# Reshaping a Minibinder Against Profilin

The target was profilin from Euteleostomi.

Target sequence: MNPLPKLLEDCLISTKHVERAAVFVAKTCDITAASNFTVCLEEIQIFLDAFKHLNETMKKGLIFRDKPYTCVRADKHSIYAKNEGRGLILVRTALYVIVATYSQTMHPSICVEAVEKLGDYLREKGK

Starting binder sequence: QFSARRQLLIKLDFYDDERYRKNFGEYDKEAKEMLSQDLSPEEREALLKAYKRFLEIYKKLMAQ

Here is the predicted structure of the unmutated complex.
């Protein structure tokens, strides 16, 4: 039984500060869980490329759903980007990438902490 | 455990967001307190990097 759908709901969505979330396998681009979020292959490739070119990502940001997101942090495990009060949070583990959004009424720091905690949990499990 | 240092780093990352702009004094005080602690070299480097960026954002906001 795949635990990730329940983890997304219980750890991320339930905080009320994560609007949409998904988890995909970095090597295959397979989506293993999603809550309120339909992510296409093109978007997944853009997220993976962002982790491959961290300096460029930090300088140029990301285009997501036709909006330019300014990157406020980019390192090998985490990319945080925002546009007009909305945010896109990417956290990478050995196996997965967690992608999440927050809306204008949600607190970015609470969203990011929730996503980072889930990433920490997966790393502790060796994933 | 999700540490106070990591929580501060996230808040500093998002300082120019309108929801956080009013908190300069609190974040400045908290960062200085943490920098006075016995941090590992890696922890100190990360906090200093975030703190310097935070100060630059503050200066830009005040120049407007």
């Amino acid at each position: 039984m795949n635990p990730l759908p329940k983890l997304l709901e219980d750890c991320l969505i339930s905080t009320k500060h994560v609007e949409r979330a998904a988890v995909f396998v970095a090597k295959t681009c397979d989506i293993t869980a999603a809550s309120n979020f339909t992510v296409c292959l093109e978007e997944i490739q853009i997220f993976l490329d962002a982790f491959k070119h961290l300096n460029e990502t930090m300088k140029k940001g990301l285009i997501f759903r036709d909006k330019p997101y300014t990157c406020v942090r980019a390192d090998k495990h985490s990319i945080y980007a925002k546009n007009e009060g909305r945010g896109l949070i990417l956290v990478r583990t050995a196996l997965y990438v967690i992608v999440a959004t927050y809306s204008q009424t949600m607190h970015p720091s609470i969203c990011v902490e929730a996503v980072e905690k889930l990433g920490d949990y997966l790393r502790e499990k060796g994933k | 455990q999700f540490s106070a240092r990591r929580q501060l780093l996230i808040k500093l990352d998002f300082y120019d967001d309108e929801r956080y702009r009013k908190n300069f004094g609190e974040y400045d005080k908290e960062a200085k307190e943490m920098l006075s602690q016995d941090l590992s070299p890696e922890e100190r480097e990360a906090l200093l990097k975030a703190y310097k960026r935070f100060l630059e954002i503050y200066k830009k906001l005040m120049a407007q």

Every structure and outcome here was computed, and none was measured.

## The binder's N-terminus and the contact with profilin's Arg73

The first round made two swaps in the binder, Phe2Arg and Asp13Ala. Phe2, in the N-terminal loop, had rested against profilin's helical Glu113, Glu116 and Lys117, while Asp13, in the first helix, had formed a salt bridge with profilin's Arg73. Compared with the parent sequence, the best design so far, the variant was predicted to bind more weakly.

Arg2 paired with profilin's Asp120 and Ala13 touched its Val72, while the binder's Arg6 moved a salt bridge from the target's Glu116 to Glu113. The new charge pair may not have repaid the lost aromatic packing, though neither swap was tested alone. Both were dropped.

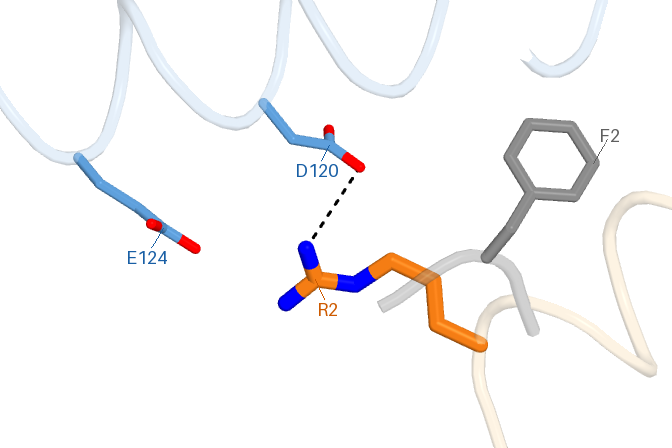
Phe2Arg near profilin's Asp120 and Glu124, with the old binder laid onto the new pose, the old side chain gray, the new one orange and target residues blue. Dashes in these pictures mark polar contacts in a single prediction; the text goes by what most predictions agree on, which may be fewer bonds.

Round two combined Phe2Arg with Asp13Trp, again replacing the ring on profilin's helix and the partner of its Arg73. These swaps compromised predicted affinity for the target. Trp13 spread over profilin's Val72, Arg73 and Tyr80, but Arg2 only grazed its Asp120, and the binder's Arg6 lost its salt bridge to the target's Glu116. The broader contact at position 13 apparently did not offset the losses.

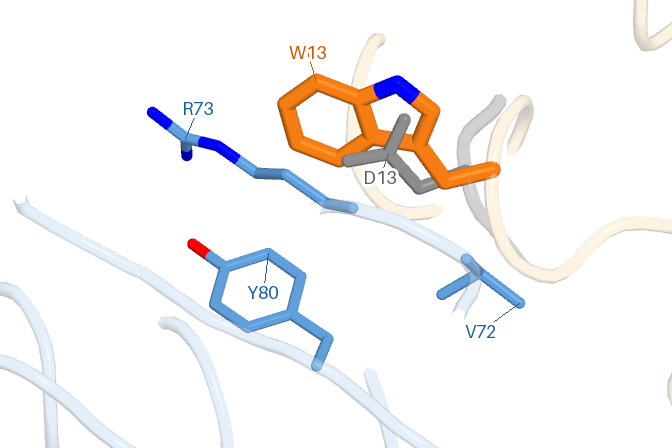
Asp13Trp beside profilin's Val72, Arg73 and Tyr80.

Round three tried Asp13Tyr, opposite profilin's Arg73, with Lys22Gly, at a loop position that had made no lasting contact with the target. Here the swaps lowered modelled binding. Tyr13 lay against profilin's Val72 and Arg73, but the binder's Phe2 lost contact with the target's Glu116 and Lys117, and Arg6 again lost its bridge to Glu116. A bulky ring or a looser loop may have shifted the binder, so the parent sequence stood.

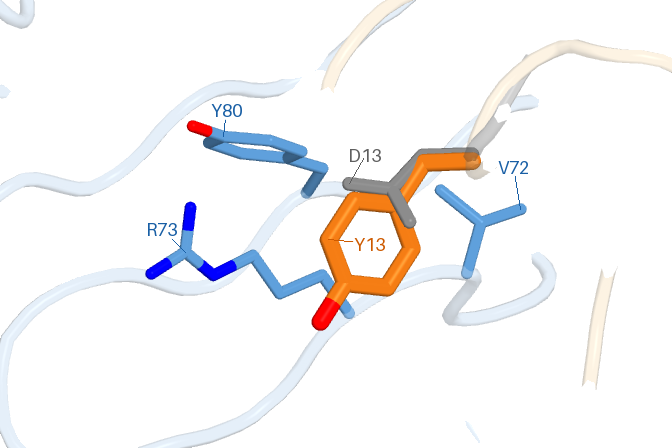
Asp13Tyr beside profilin's Val72, Arg73 and Tyr80.

## The loops flanking the binder's first helix

Round four paired Phe2Arg, on profilin's helix, with Tyr20Lys. Tyr20, in the loop after the binder's first helix, had leaned on profilin's Pro108 and hydrogen-bonded to both the backbone and side chain of its Ser109. Predicted binding under these swaps was severely impaired, and the variant could not be placed reliably on the target. Ser109 lies at the start of a helix, where exposed backbone NH groups generally favor hydrogen-bond acceptors, so a positive lysine was plausibly a poor match.

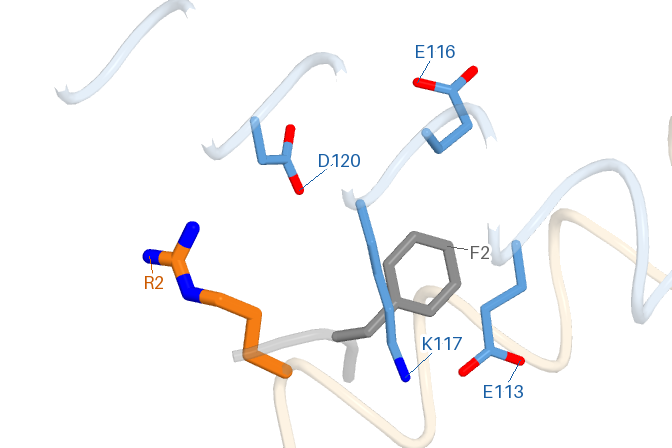
Phe2Arg, with the variant laid onto the earlier design's pose, near profilin's Glu113, Glu116, Lys117 and Asp120.

In round five, Asp13Glu lengthened the acid facing profilin's Arg73, and Tyr20Leu replaced the hydrogen-bonding partner of its Ser109. Against the parent sequence, this variant was expected to bind far more weakly. No dependable arrangement of the complex emerged. Leucine's side chain cannot form hydrogen bonds, which offered one explanation, although the longer acid could also have contributed.

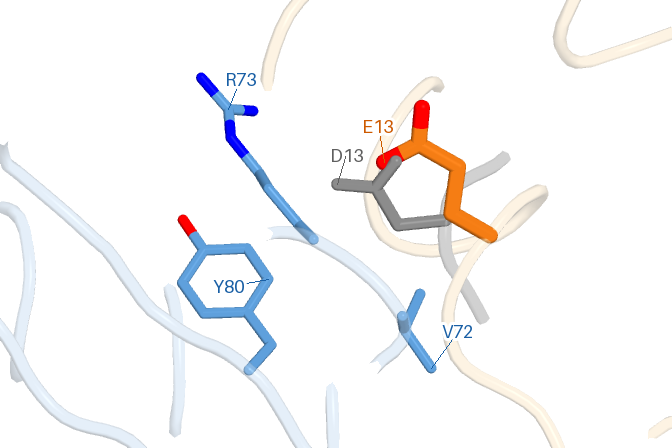
Asp13Glu beside profilin's Val72, Arg73 and Tyr80.

Round six introduced Asp13Gly and Asp16Leu. The two aspartates had formed salt bridges with profilin's Arg73 and Lys82, respectively. The swaps badly compromised computed affinity, and the binder's position became uncertain. Glycine tends to destabilize helices, and leucine offers a lysine no opposite charge, so either swap could have done harm.

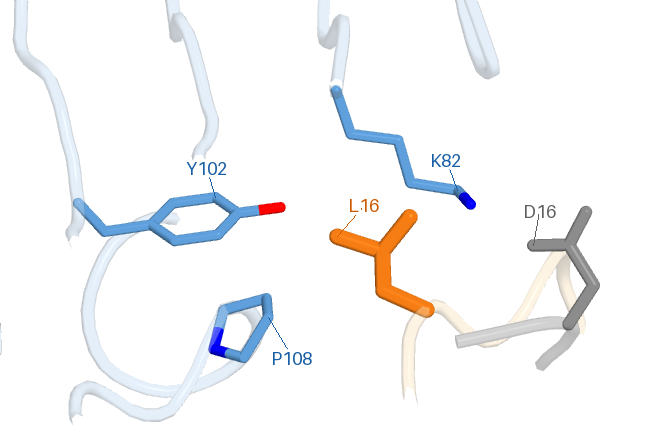
Asp16Leu, with the variant laid onto the earlier design's pose, near profilin's Lys82, Tyr102 and Pro108.

Round seven brought Phe2Tyr, adding a hydroxyl to the ring against profilin's Glu113, Glu116 and Lys117, and Arg53Val, shortening a third-helix residue that had just brushed profilin's Val72. Here the swaps sharply lowered predicted binding. The model settled on no clear binding geometry, and the earlier contacts did not explain so large a loss.

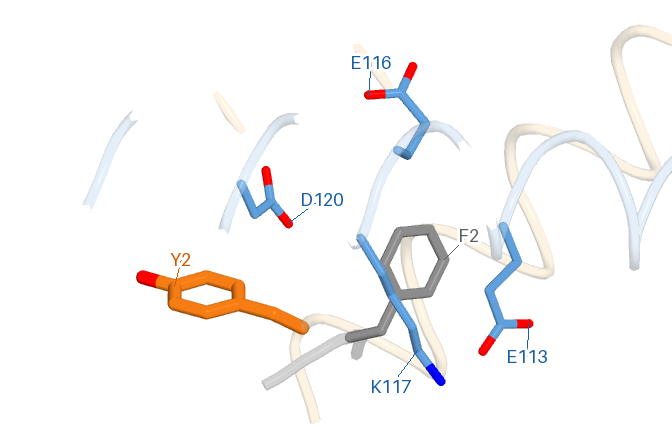
Phe2Tyr, with the variant laid onto the earlier design's pose, near profilin's Glu113, Glu116, Lys117 and Asp120.

Round eight made the loop swaps Asp16Thr and Arg19Phe. Asp16 had paired with profilin's Lys82. Arg19 had hydrogen-bonded to the backbone of the target's Gly85, Ser103, Gln104 and Met106 while lying against Gly85 and Pro108. Modelled binding under these swaps was greatly impaired, with no trustworthy placement of the binder. Arginine can donate hydrogen bonds to several backbone carbonyls at once and phenylalanine's ring cannot, which probably mattered, but the loss of the acid could not be weighed separately. The parent sequence was still the starting design.

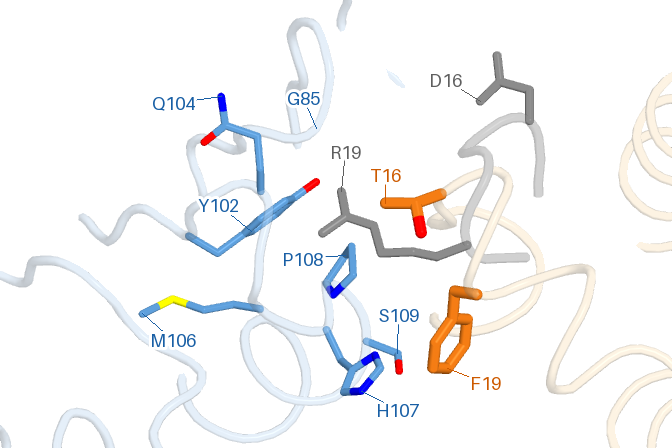
Arg19Phe and Asp16Thr near profilin's Gly85, Tyr102, Gln104, Met106 and Pro108.

## The patch around profilin's Tyr80 and Val112

Round nine tested Ile10Leu with Tyr20Asn. Ile10, in the first helix, had touched profilin's Ser109 and Val112, and Tyr20 had engaged its Pro108 and Ser109. The variant was predicted to bind more weakly than the parent sequence. Leu10 kept the old contacts and also reached the target's Tyr80 and Glu113, but Asn20 made no persistent contact, and the binder's Phe14 lost touch with profilin's Tyr102. Asparagine can accept hydrogen bonds, yet it was probably too short to reach Ser109.

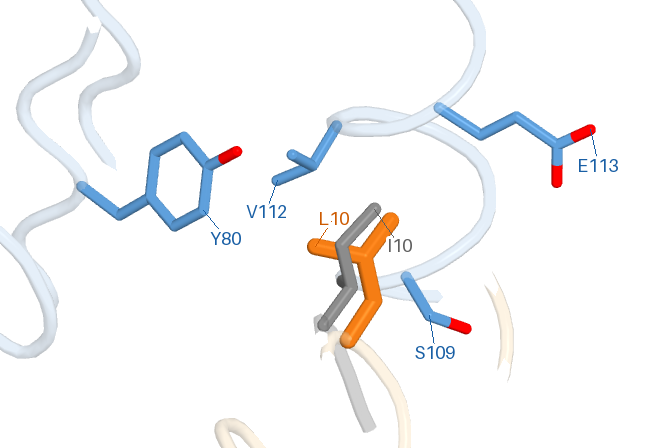
Ile10Leu among profilin's Tyr80, Ser109, Val112 and Glu113.

Round ten moved an aromatic ring along the helix through Asp13Phe and Phe14Gly. Asp13 had faced profilin's Arg73, while Phe14 had nestled among its Val72, Tyr80, Lys82, Tyr102, Pro108 and Val112. The swaps heavily compromised expected affinity, and no well-defined complex was obtained. Glycine likely left this largely hydrophobic pocket empty, and a ring one residue earlier would point roughly a quarter turn away.

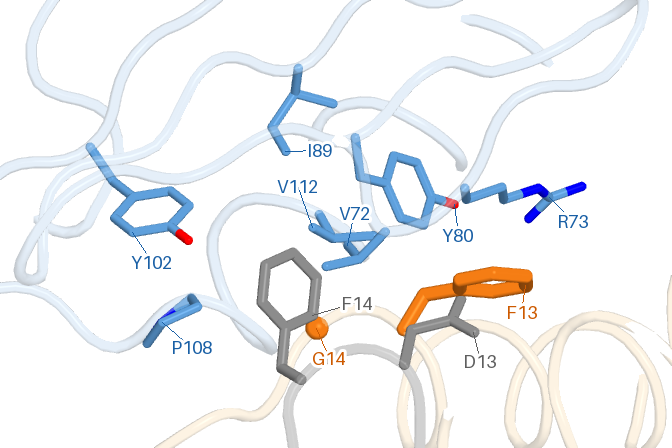
Phe14Gly and Asp13Phe near profilin's Val72, Arg73, Tyr80, Tyr102, Pro108 and Val112.

Round eleven used Phe2Val and Phe14Ile, exchanging the rings on profilin's helix and in its pocket for smaller, branched side chains. Here the swaps steeply lowered computed binding and left the binder's orientation unresolved. Hydrophobic character alone seemed insufficient at one or both sites, perhaps because a ring's reach and flat shape mattered. Neither swap was kept.

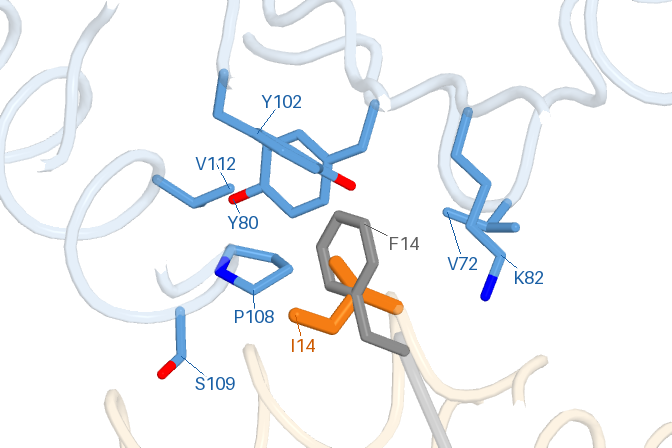
Phe14Ile among profilin's Val72, Tyr80, Lys82, Tyr102, Pro108 and Val112.

## Profilin's Ser109 and the strand carrying Arg73

Round twelve joined Asp13Ala, which removed the salt bridge to profilin's Arg73, with Tyr20Glu, which replaced the ring at its Pro108 and Ser109. Predicted binding under these swaps was improved, and the variant became the parent sequence.

Glu20 lay against the target's Ser109 and hydrogen-bonded to its backbone and side chain. Ala13 lightly touched profilin's Val72, and the binder's Leu9 and Ile10 gained contacts with the target's Arg73 and Glu113, respectively, although Arg6 came near the like charge of profilin's Arg123. Glutamate plausibly offered both the reach that asparagine lacked and a negative charge suited to the start of a helix. Ala13 had also appeared in the weaker variant of round one, which hinted at a role for Glu20 without isolating it.

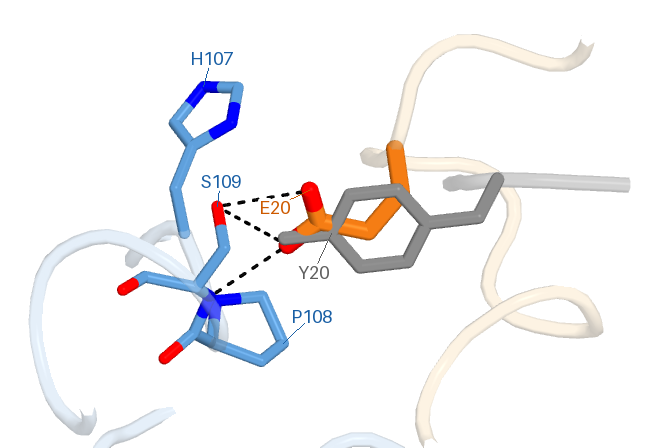
Tyr20Glu beside profilin's His107, Pro108 and Ser109.

Round thirteen made Leu9Ile in the first helix and Ala46Glu in the third. Leu9 had rested on profilin's Arg73, and Ala46 had only skimmed its Asp75. Compared with the new parent sequence, the variant was predicted to bind more tightly, and both swaps were carried forward.

Ile9 stayed on the target's Arg73, and Glu46 formed a salt bridge with that arginine despite lying near the negative Asp75. The binder's Lys49 gained a salt bridge to that aspartate and a hydrogen bond to the backbone of profilin's Ala74, while the binder's Arg53 no longer sat close to the target's positive Lys82. Better charge pairing along the third helix was a likely reason, though Ile9 may have helped.

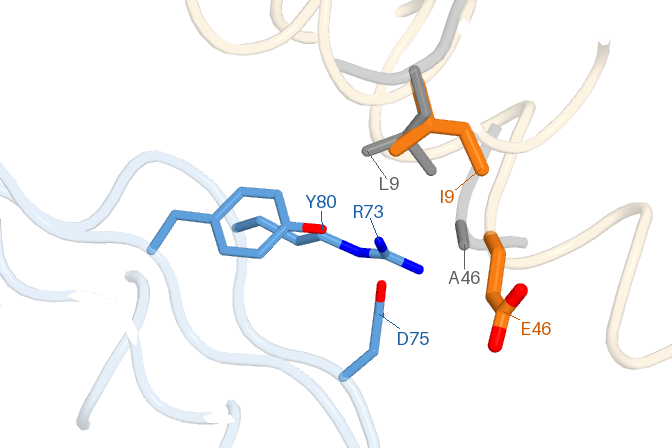
Leu9Ile and Ala46Glu near profilin's Arg73, Asp75 and Tyr80.

Round fourteen tried Ile10Arg and Asp17Ile. Ile10 by then sat among profilin's Tyr80, Ser109, Val112 and Glu113, whereas the loop residue Asp17 had made only glancing contact with its Lys82 and Pro108. The swaps severely compromised modelled affinity, and the binder found no reliable seat. A long, charged side chain probably fitted poorly in the space isoleucine had filled, though an effect of the loop swap could not be excluded.

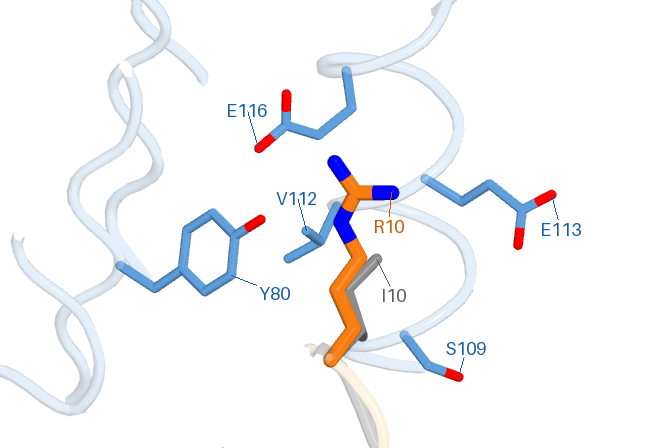
Ile10Arg, with the variant laid onto the earlier design's pose, near profilin's Tyr80, Ser109, Val112 and Glu113.

Round fifteen combined Ala13Gly with Glu20Leu. Ala13 had lain against profilin's Val72, and Glu20 had hydrogen-bonded to its Ser109. Here the swaps greatly lowered expected binding, leaving no credible placement to inspect. Both residues had appeared in earlier poor variants, consistent with glycine loosening the helix and leucine leaving Ser109 without a partner.

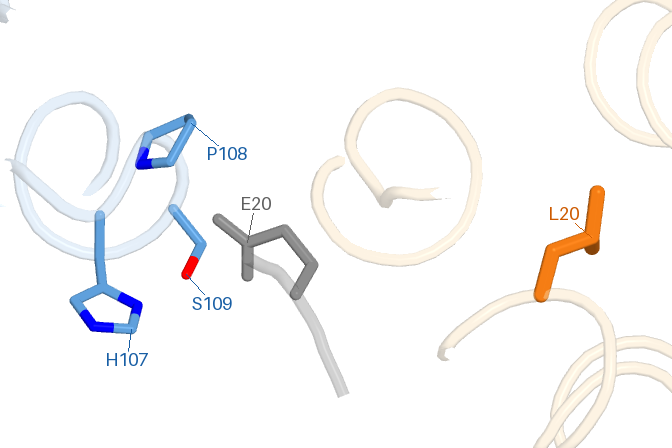
Glu20Leu, with the variant laid onto the earlier design's pose, beside profilin's His107, Pro108 and Ser109.

Round sixteen introduced Ile9Trp and Glu20Trp, replacing residues that had contacted profilin's Arg73 and Ser109, respectively. Computed binding under these swaps was strongly impaired, and the geometry of the complex was uncertain. Either large ring might have crowded the interface, and tryptophan could not take over glutamate's role as a hydrogen-bond acceptor. The parent sequence stayed as it was.

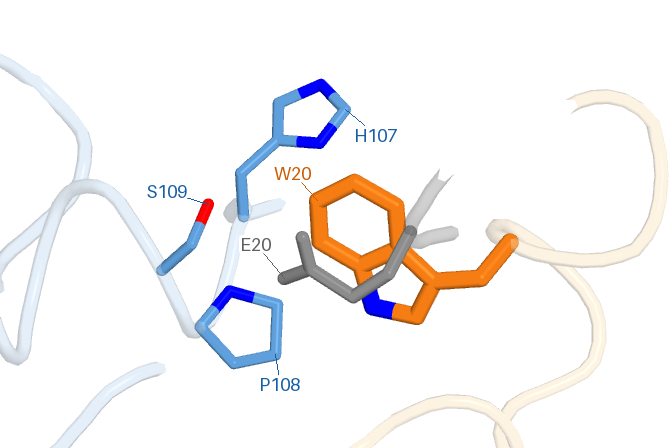
Glu20Trp beside profilin's His107, Pro108 and Ser109.

## The whole interface

The best design came from round thirteen and carried Leu9Ile, Asp13Ala, Tyr20Glu and Ala46Glu. It was predicted to bind far better than the starting design, with a confidently modelled interface.

Final binder sequence: QFSARRQLIIKLAFYDDERERKNFGEYDKEAKEMLSQDLSPEEREELLKAYKRFLEIYKKLMAQ

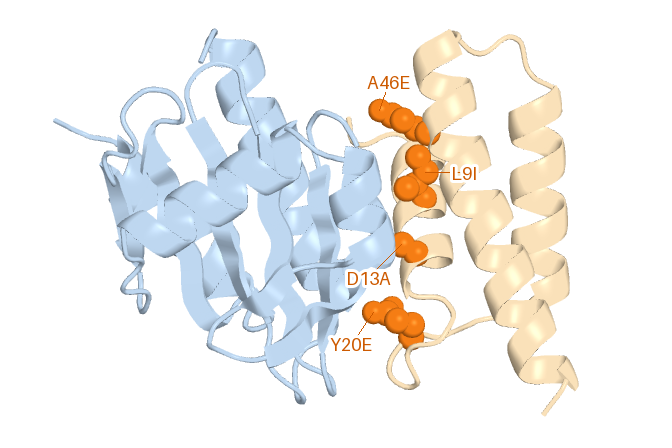
The final complex, with profilin pale blue, the binder pale orange and the side chains that differ from the start as orange spheres.

The predictions favored a hydrophobic center on the binder's first helix, with Phe14 in the pocket lined by profilin's Val72, Tyr80, Tyr102 and Pro108, and Ile10 against its Val112. Nearby, they favored aliphatic Ile9 on the target's Arg73, small Ala13 on its Val72, and Phe2 along its helix at Glu113 to Lys117.

Around that center, they favored matched polar groups. The binder's Arg19 donated hydrogen bonds to profilin's loop backbones, and Glu20 supplied a long acceptor for its Ser109. The binder's Asp16, Glu42 and Glu46 paired with the target's Lys82, Lys76 and Arg73, respectively, while Arg6 met profilin's Glu116 and Asp120, and Lys49 met its Asp75.

Because all swaps came in pairs, what to avoid remained an inference. The predictions disfavored binders that replaced Phe2, Phe14, Asp16 or Arg19, put arginine at position 10, placed glycine or an aromatic ring at position 13, or left position 20 without an acceptor able to reach profilin's Ser109.